Substitutions in a minibinder against a CHRD domain-containing protein

The target is a CHRD domain-containing protein from Acetobacteraceae.

Target sequence: MRCHSEFCGRSQYMIRSYLFAGLTLAAPVLAVAPAEARTQHVTGQFTPAAGVTETPSGSVTATLDDKKNLVTYHITWKGLSGPVMAAHFHGPADPGQDAGVLAPISGPYTSPLRGAVILTPEQVTALRAGRVYVNLHTAAHPDGEARAQLQVR

Starting minibinder sequence: NEERRFRAFERFLNTKAGKRLLKEVREKYPDLTEEIIRSLLRNKLHQAFPEATPEELQRVVDRMVAQ

Modelled complex:
């Protein structure tokens, strides 16, 4: 009881001193700017899938916010046999290898196509390793007509 | 039955719970345009309901945003 007021007074002065010194000491924490290190650029170029005689072209550009595992993408294409019917992120796979769907890319499928997806940490790891690709599917090529292997810079 | 679960979730999203979810998404991603937020929501719904059609996903998200 008697230590309460003196102890509380000391705690209050220490709290107030820590707030001023804490604000000063928090300056080193504020000087650590983690936000700018979180964004990476992702690019890929469409090439024809195996066995495709059409000459599709186009690109994927995106940003990866690795704190939020958010990929915001911008996809363009031309020279496909017909309308895009489906699109996905696939992986993990090296160039020339196929893999399952990691995440959907929703329509409407008009070029340019803009959107965002949240990936799991494992999927982000595959993306950083260059083991994720985008595939565009058409009626003539339901297994895929154009493929863009993605690289994080 | 995924279709029944999808319809139930669609009705849930047409309540104020759906409004609250949309507000939380906008607050978490303040730099995204509404177009991109709609895409994110369609992709999340599609991951949860792989058999949903593009038209169903678009309709559900457009209604969430409009309310």
């Amino acid at each position: 009881m008697r230590c309460h007021s003196e102890f509380c007074g000391r705690s209050q002065y220490m709290i107030r001193s820590y707030l001023f010194a804490g604000l000063t000491l928090a300056a080193p924490v504020l000087a650590v700017a983690p936000a700018e290190a979180r964004t990476q650029h992702v690019t890929g170029q469409f090439t024809p899938a195996a066995g495709v005689t059409e000459t599709p072209s186009g690109s994927v550009t995106a940003t990866l916010d690795d704190k939020k595992n958010l990929v915001t993408y911008h996809i363009t294409w031309k020279g496909l046999s017909g309308p895009v019917m489906a699109a996905h992120f696939h992986g993990p796979a090296d160039p020339g290898q196929d893999a399952g769907v990691l995440a959907p890319i929703s329509g409407p499928y008009t070029s340019p196509l803009r959107g965002a997806v949240i990936l799991t940490p494992e999927q982000v790891t595959a993306l950083r390793a260059g083991r994720v690709y985008v595939n565009l599917h058409t009626a003539a090529h339901p297994d895929g007509e154009a493929r863009a292997q993605l690289q994080v810079r | 039955n995924e279709e029944r679960r999808f319809r139930a979730f669609e009705r849930f999203l047409n309540t104020k719970a759906g409004k609250r979810l949309l507000k939380e998404v906008r607050e978490k991603y303040p730099d995204l345009t509404e177009e991109i937020i709609r895409s994110l929501l369609r992709n999340k719904l599609h991951q949860a309901f792989p058999e949903a059609t593009p038209e169903e996903l678009q309709r559900v998200v457009d209604r969430m945003v409009a309310q």

All structures and binding outcomes here are computational predictions, and none has been measured.

The first step made L40S and Q58D in the starting binder. L40, on helix 3, packed against target strand residues L70, A116, V117 and I118, while Q58, on helix 4, grazed target P108. Predicted affinity fell sharply, and no reliable bound structure emerged. A small, polar serine probably left that hydrophobic patch uncovered, although Q58D may have contributed.

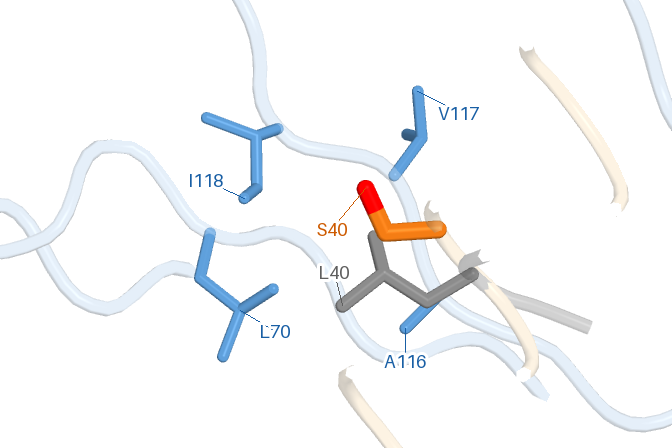
L40S near target L70, A116, V117 and I118, with the old side chain gray, the new one orange and target residues blue. Here and below, any dashes link polar atoms that lie close in one sampled model; the text goes by what most predictions agree on, which may be fewer bonds.

Next came E35P and S39R, both on helix 3. E35 brushed target R114, and S39 lay against G115, hydrogen bonding to Y73 and the A116 backbone. The variant's modelled grip was much looser. R39 reached the target backbone at S106, G107, P108 and R114, but the serine's bonds vanished, as did the bond from binder R42 to S106. Arginine may have crowded the site, or proline distorted the helix.

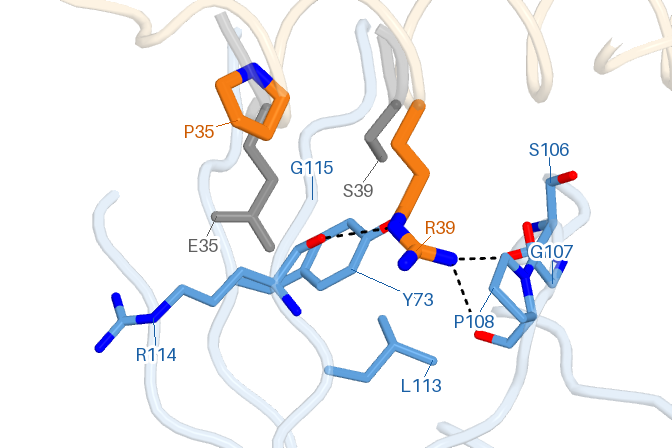
S39R and E35P with target Y73, S106 to P108, and L113 to G115.

Y29I and L40W replaced the loop tyrosine resting on target K68, L70 and I118 and the leucine sharing that patch. The pair was predicted to be highly unfavorable for binding. No dependable placement was found. Tryptophan may have been too bulky, and branched isoleucine may have covered less surface than the tyrosine ring.

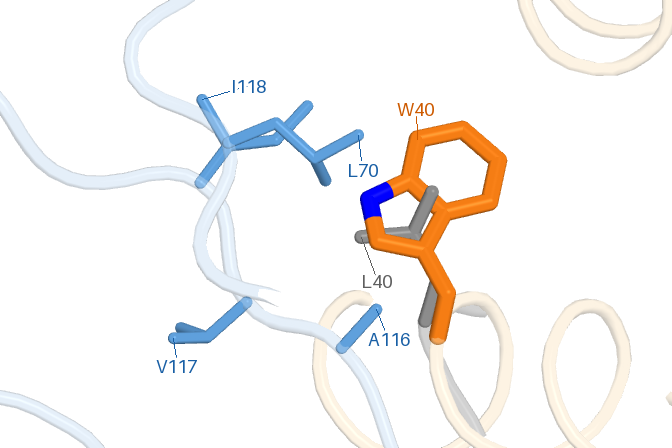
L40W beside target L70, A116, V117 and I118.

S39L altered the hydrogen-bonding serine, together with H46I, further along helix 3, where histidine touched target P104. The expected effect on affinity was detrimental. L39 packed against target G115 and A116, and I46 against S106, while binder Y29 lost touch with L70. Leucine's side chain cannot hydrogen bond, which may have mattered in a spot bordered by Y73 and exposed backbone.

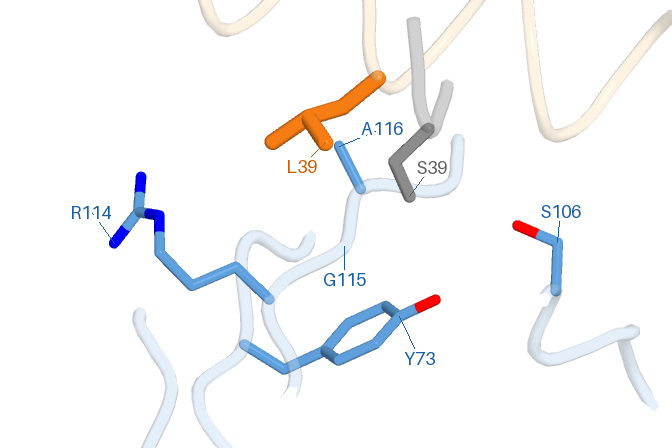
S39L among target Y73, S106, R114, G115 and A116.

Y29F and L40Y changed both binder residues covering target L70 and I118. This was likely a setback for predicted binding. F29 kept the tyrosine's packing partners, whereas Y40 retained only I118. The lost packing pointed to position 40, where a long ring tipped with a hydroxyl may have fitted poorly.

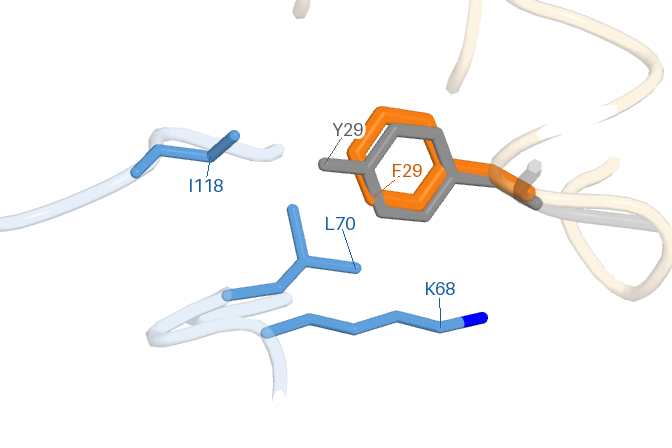
Y29F against target K68, L70 and I118.

The following step combined N43E with H46R. Both old residues touched target P104, and N43, on helix 3, also hydrogen bonded to the Y73 and S106 side chains and the S106 and A116 backbone. The variant seemed to bind far less strongly in the model than the current lead, still the starting design. Its position on the target was unresolved. Asparagine both donates and accepts hydrogen bonds, so a longer, charged side chain that only accepts them probably broke the network.

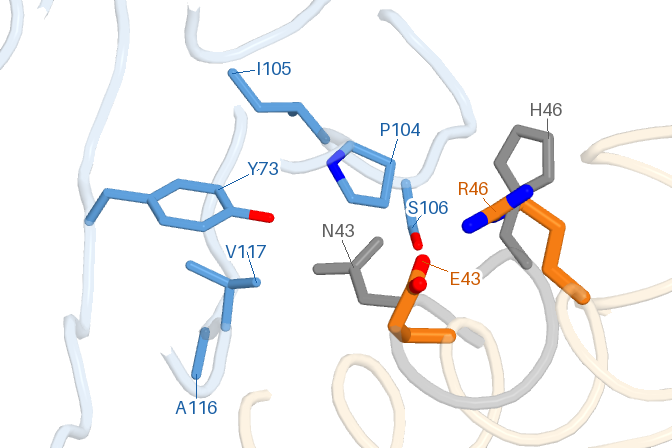
N43E and H46R near target Y73, P104 to S106, A116 and V117.

Consider Y29M with L40Q, again replacing the residues over target L70 and I118. Computed affinity was greatly lowered, with no trustworthy complex to inspect. Glutamine is near leucine in size but polar, suggesting that bulk alone was insufficient at position 40, though losing the ring at 29 may also have hurt.

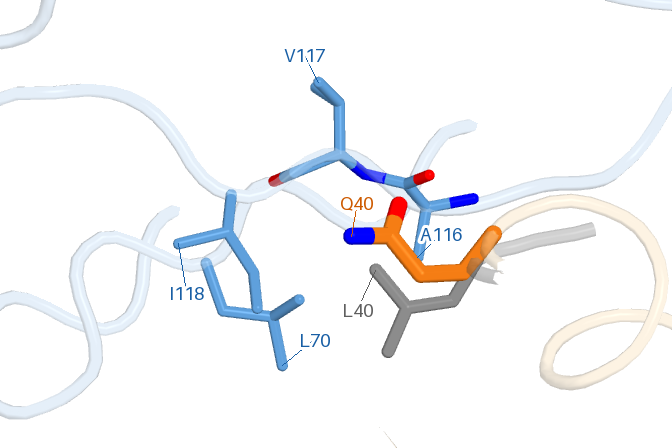
L40Q facing target L70, A116, V117 and I118.

E35Y and R42Y put tyrosines on helix 3. E35 had only skimmed target R114, whereas R42 hydrogen bonded to S106 and the G107 backbone. The predicted hold was far weaker, and the binder found no convincing position. A rigid ring probably could not reproduce arginine's flexible reach to that target loop.

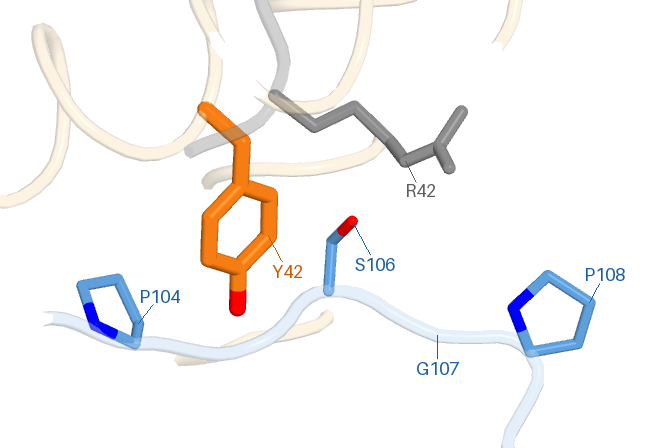
R42Y beside target P104, S106, G107 and P108.

E35M and N43P replaced the same peripheral glutamate and the asparagine bonded to target Y73, S106 and A116. Together they were strongly unfavorable for modelled binding. No credible arrangement resulted. Proline would both remove the asparagine's hydrogen bonds and strain the middle of helix 3, making it the likelier cause.

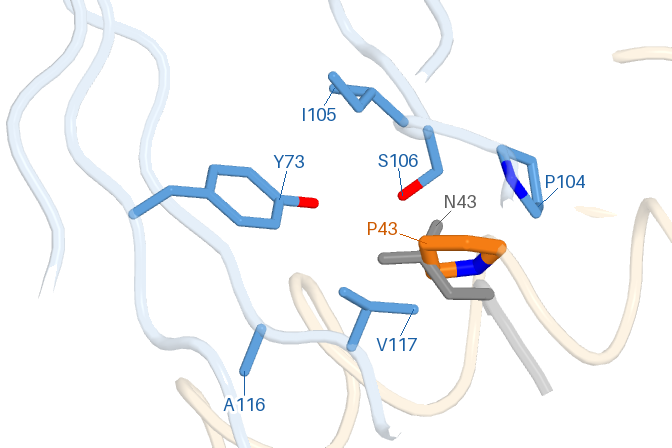
N43P, laid onto the earlier design's pose, with target Y73, P104 to S106, A116 and V117.

H46I was then paired with P54T. H46 rested on target P104, while P54, on helix 4, made no consistent contact. The predicted effect on affinity was beneficial. I46 packed against P104 and S106, T54 against G107 and P108, and binder Q58 settled onto P108. Fuller coverage of this target loop plausibly helped, though neither substitution was tested alone. Both were carried forward in the current lead.

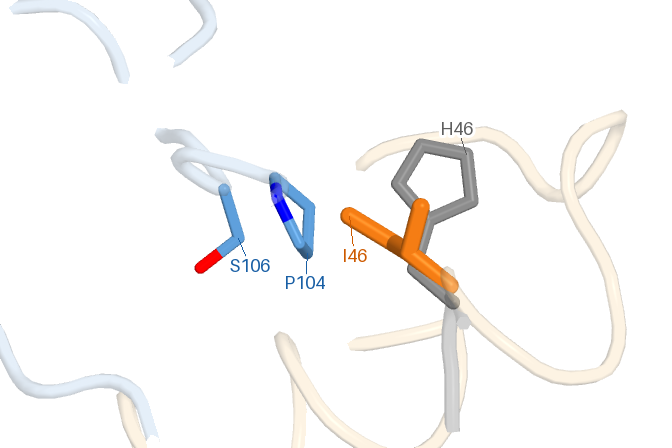
H46I against target P104 and S106.

R20L changed a helix 2 residue with no lasting target contact, and Q58M changed the glutamine now on target P108. This was likely a wash for predicted binding. The binder shifted, but M58 still lay on P108 and L20 stayed clear of the target. Extra hydrophobicity here apparently added little, and the current lead was kept.

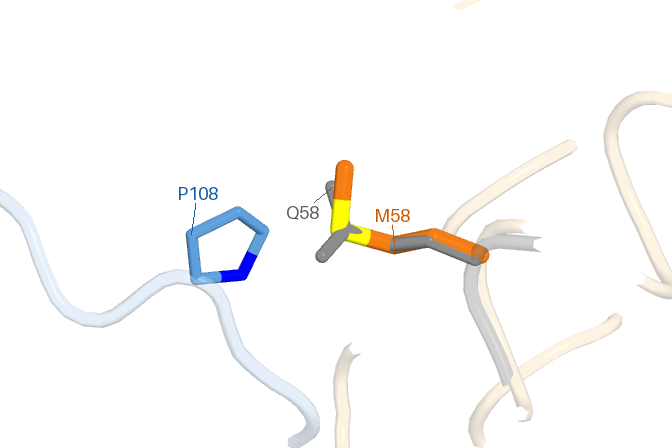
Q58M next to target P108.

L40I and R42M changed the leucine on the target's hydrophobic patch and the arginine bonded to the G107 backbone. The variant appeared to bind less strongly in the model than the current lead. I40 kept A116 and I118 but lost L70 and V117, and M42 touched S106 without hydrogen bonding. Isoleucine's branching near the backbone, the missing bond, or both could explain the decline.

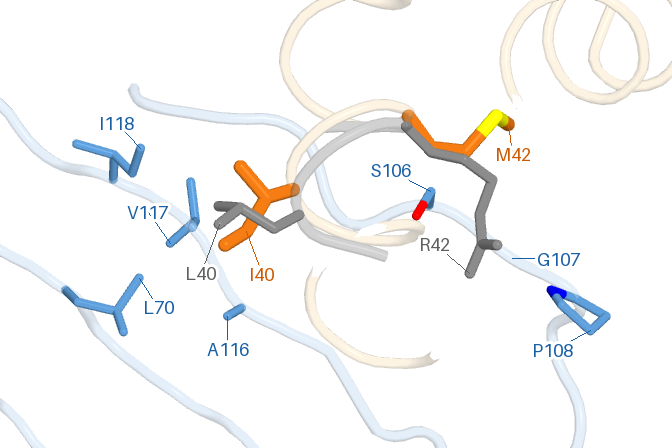
L40I and R42M with target L70, S106 to P108, and A116 to I118.

Consider P30W with T54H. P30, in the binder loop, just reached target K68, and T54 sat on G107 and P108. Expected affinity dropped steeply. W30 made no sustained contact, H54 kept only P108, and binder Q58 lost P108. New binder contacts with K68, including a salt bridge from D31, did not compensate. Histidine may have been too large against the target loop, or removing proline may have loosened the binder's own loop.

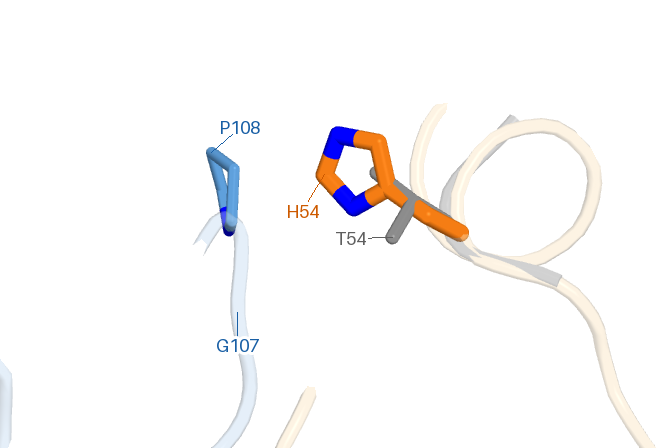
T54H by target G107 and P108, with the old binder laid onto the new pose.

K28G, on helix 2, replaced a residue with a backbone hydrogen bond to target K68, and L40F replaced the leucine on the hydrophobic patch. The predicted grip was about as tight as before. G28 hardly reached K68, while F40 covered L70, A116 and I118. Phenylalanine, lacking tyrosine's hydroxyl and tryptophan's bulk, apparently stood in for leucine. Neither substitution was retained.

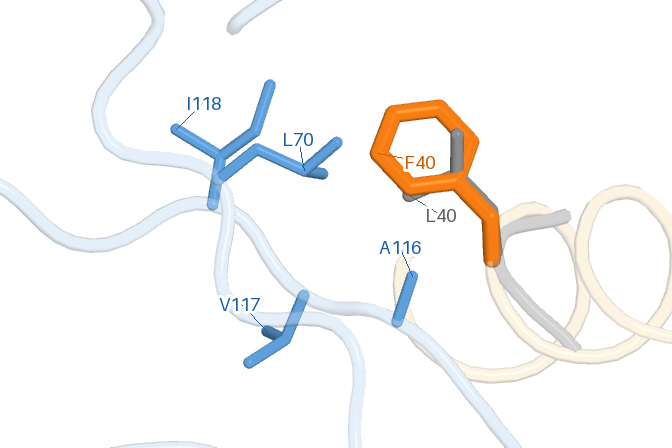
L40F with target L70, A116, V117 and I118, with the old binder laid onto the new pose.

E24Y and K28R both lay on helix 2, where E24 had no regular target contact and K28 made the backbone bond to K68. The pair was computed to be neutral for binding. Y24 remained unengaged. R28 kept the bond and packed against K68, but brought like charges together, perhaps cancelling any gain. The current lead stayed.

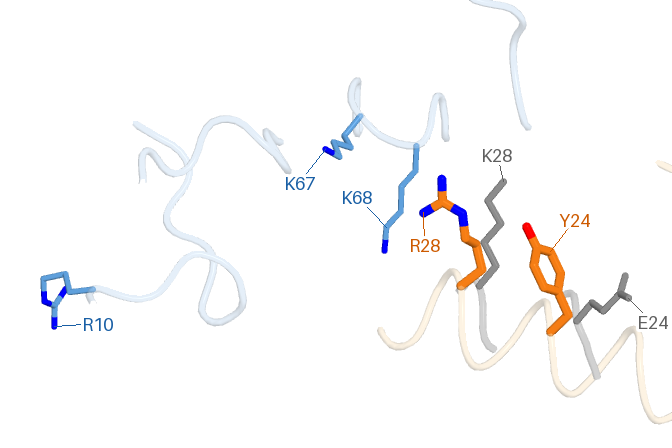
K28R and E24Y with target R10, K67 and K68.

R20T and Q58E changed the arginine that stood clear of the target and the glutamine on target P108. The expected effect on affinity was beneficial. T20 made no steady contact, E58 only grazed P108, and binder Y29 gained a hydrogen bond to the K68 backbone. That bond had also appeared in variants that did not improve, so the contacts did not explain the result. Both substitutions joined the current lead.

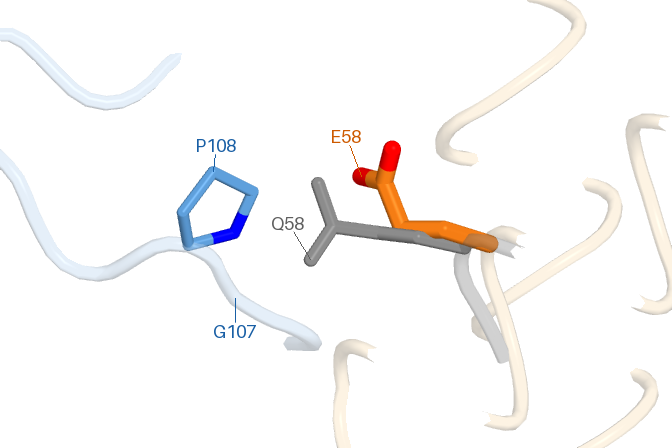
Q58E near target G107 and P108.

Y29H replaced the tyrosine that made this bond and packed on target K68, L70 and I118, while I46Q replaced the isoleucine on P104. The prediction amounted to a wash. H29 kept its packing on K68 and L70 but lost I118 and the bond, and Q46 touched P104 and S106. A smaller ring at 29 and a polar side chain at 46 seemed tolerable, but neither was adopted.

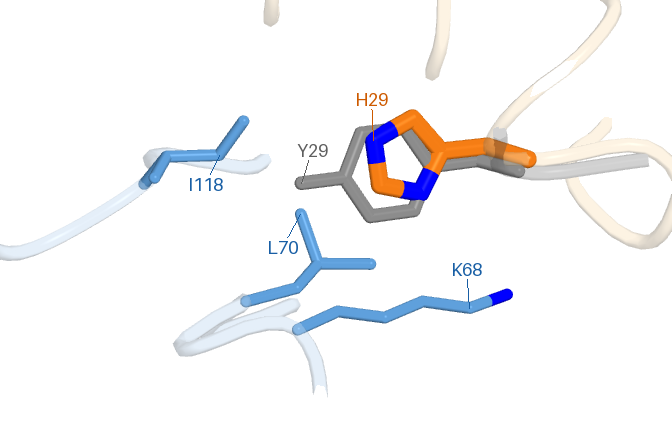
Y29H beside target K68, L70 and I118.

I37Q changed a helix 3 residue without stable target contact, and I46Y again changed the residue on target P104. The variant was modelled to bind about as strongly as the current lead. Y46 spread over P104, I105 and S106, but binder N43 lost P104 and binder L32 lost L70. The gains and losses may have balanced, and the current lead was unchanged.

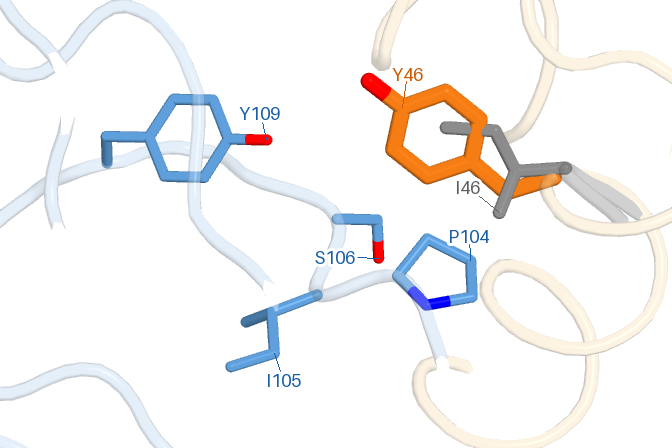
I46Y with target P104, I105, S106 and Y109.

The best design overall carried R20T, H46I, P54T and Q58E. It was predicted to bind far better than the starting design, with a confidently modelled interface.

Final minibinder sequence: NEERRFRAFERFLNTKAGKTLLKEVREKYPDLTEEIIRSLLRNKLIQAFPEATTEELERVVDRMVAQ

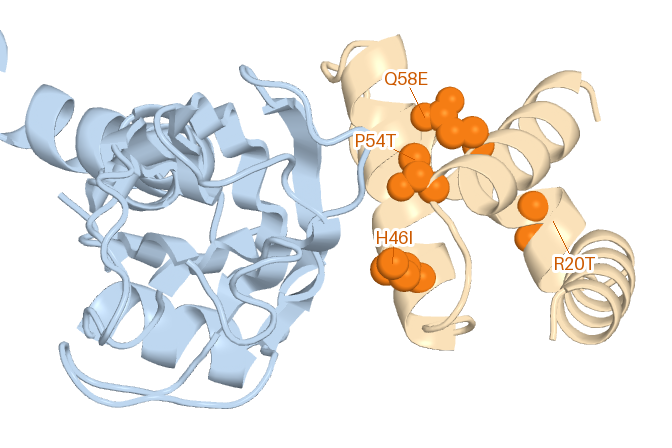
The final complex, with the target pale blue, the binder pale orange and the side chains that differ from the start as orange spheres.

The predictions favor a binder whose helix 3 covers the target's hydrophobic strands and hydrogen bonds beside them. Binder position 40 suits leucine or phenylalanine over target L70, A116 and I118, supported by a ring at 29 and by L32 and I36. Alongside, they favor small, polar S39, the N43 amide bonded to target Y73, S106 and A116, and R42 reaching S106 and G107. Threonine at 54 suits target G107 and P108, while position 46, over P104, accepts isoleucine, glutamine or tyrosine. Positions 20, 24, 28 and 58 appear more flexible.

Because substitutions came in pairs, the cautions are inferences. The predictions disfavor polar, oversized or beta-branched side chains at 40, larger ones at 39 or 54, replacement of R42 or N43, and proline within helix 3.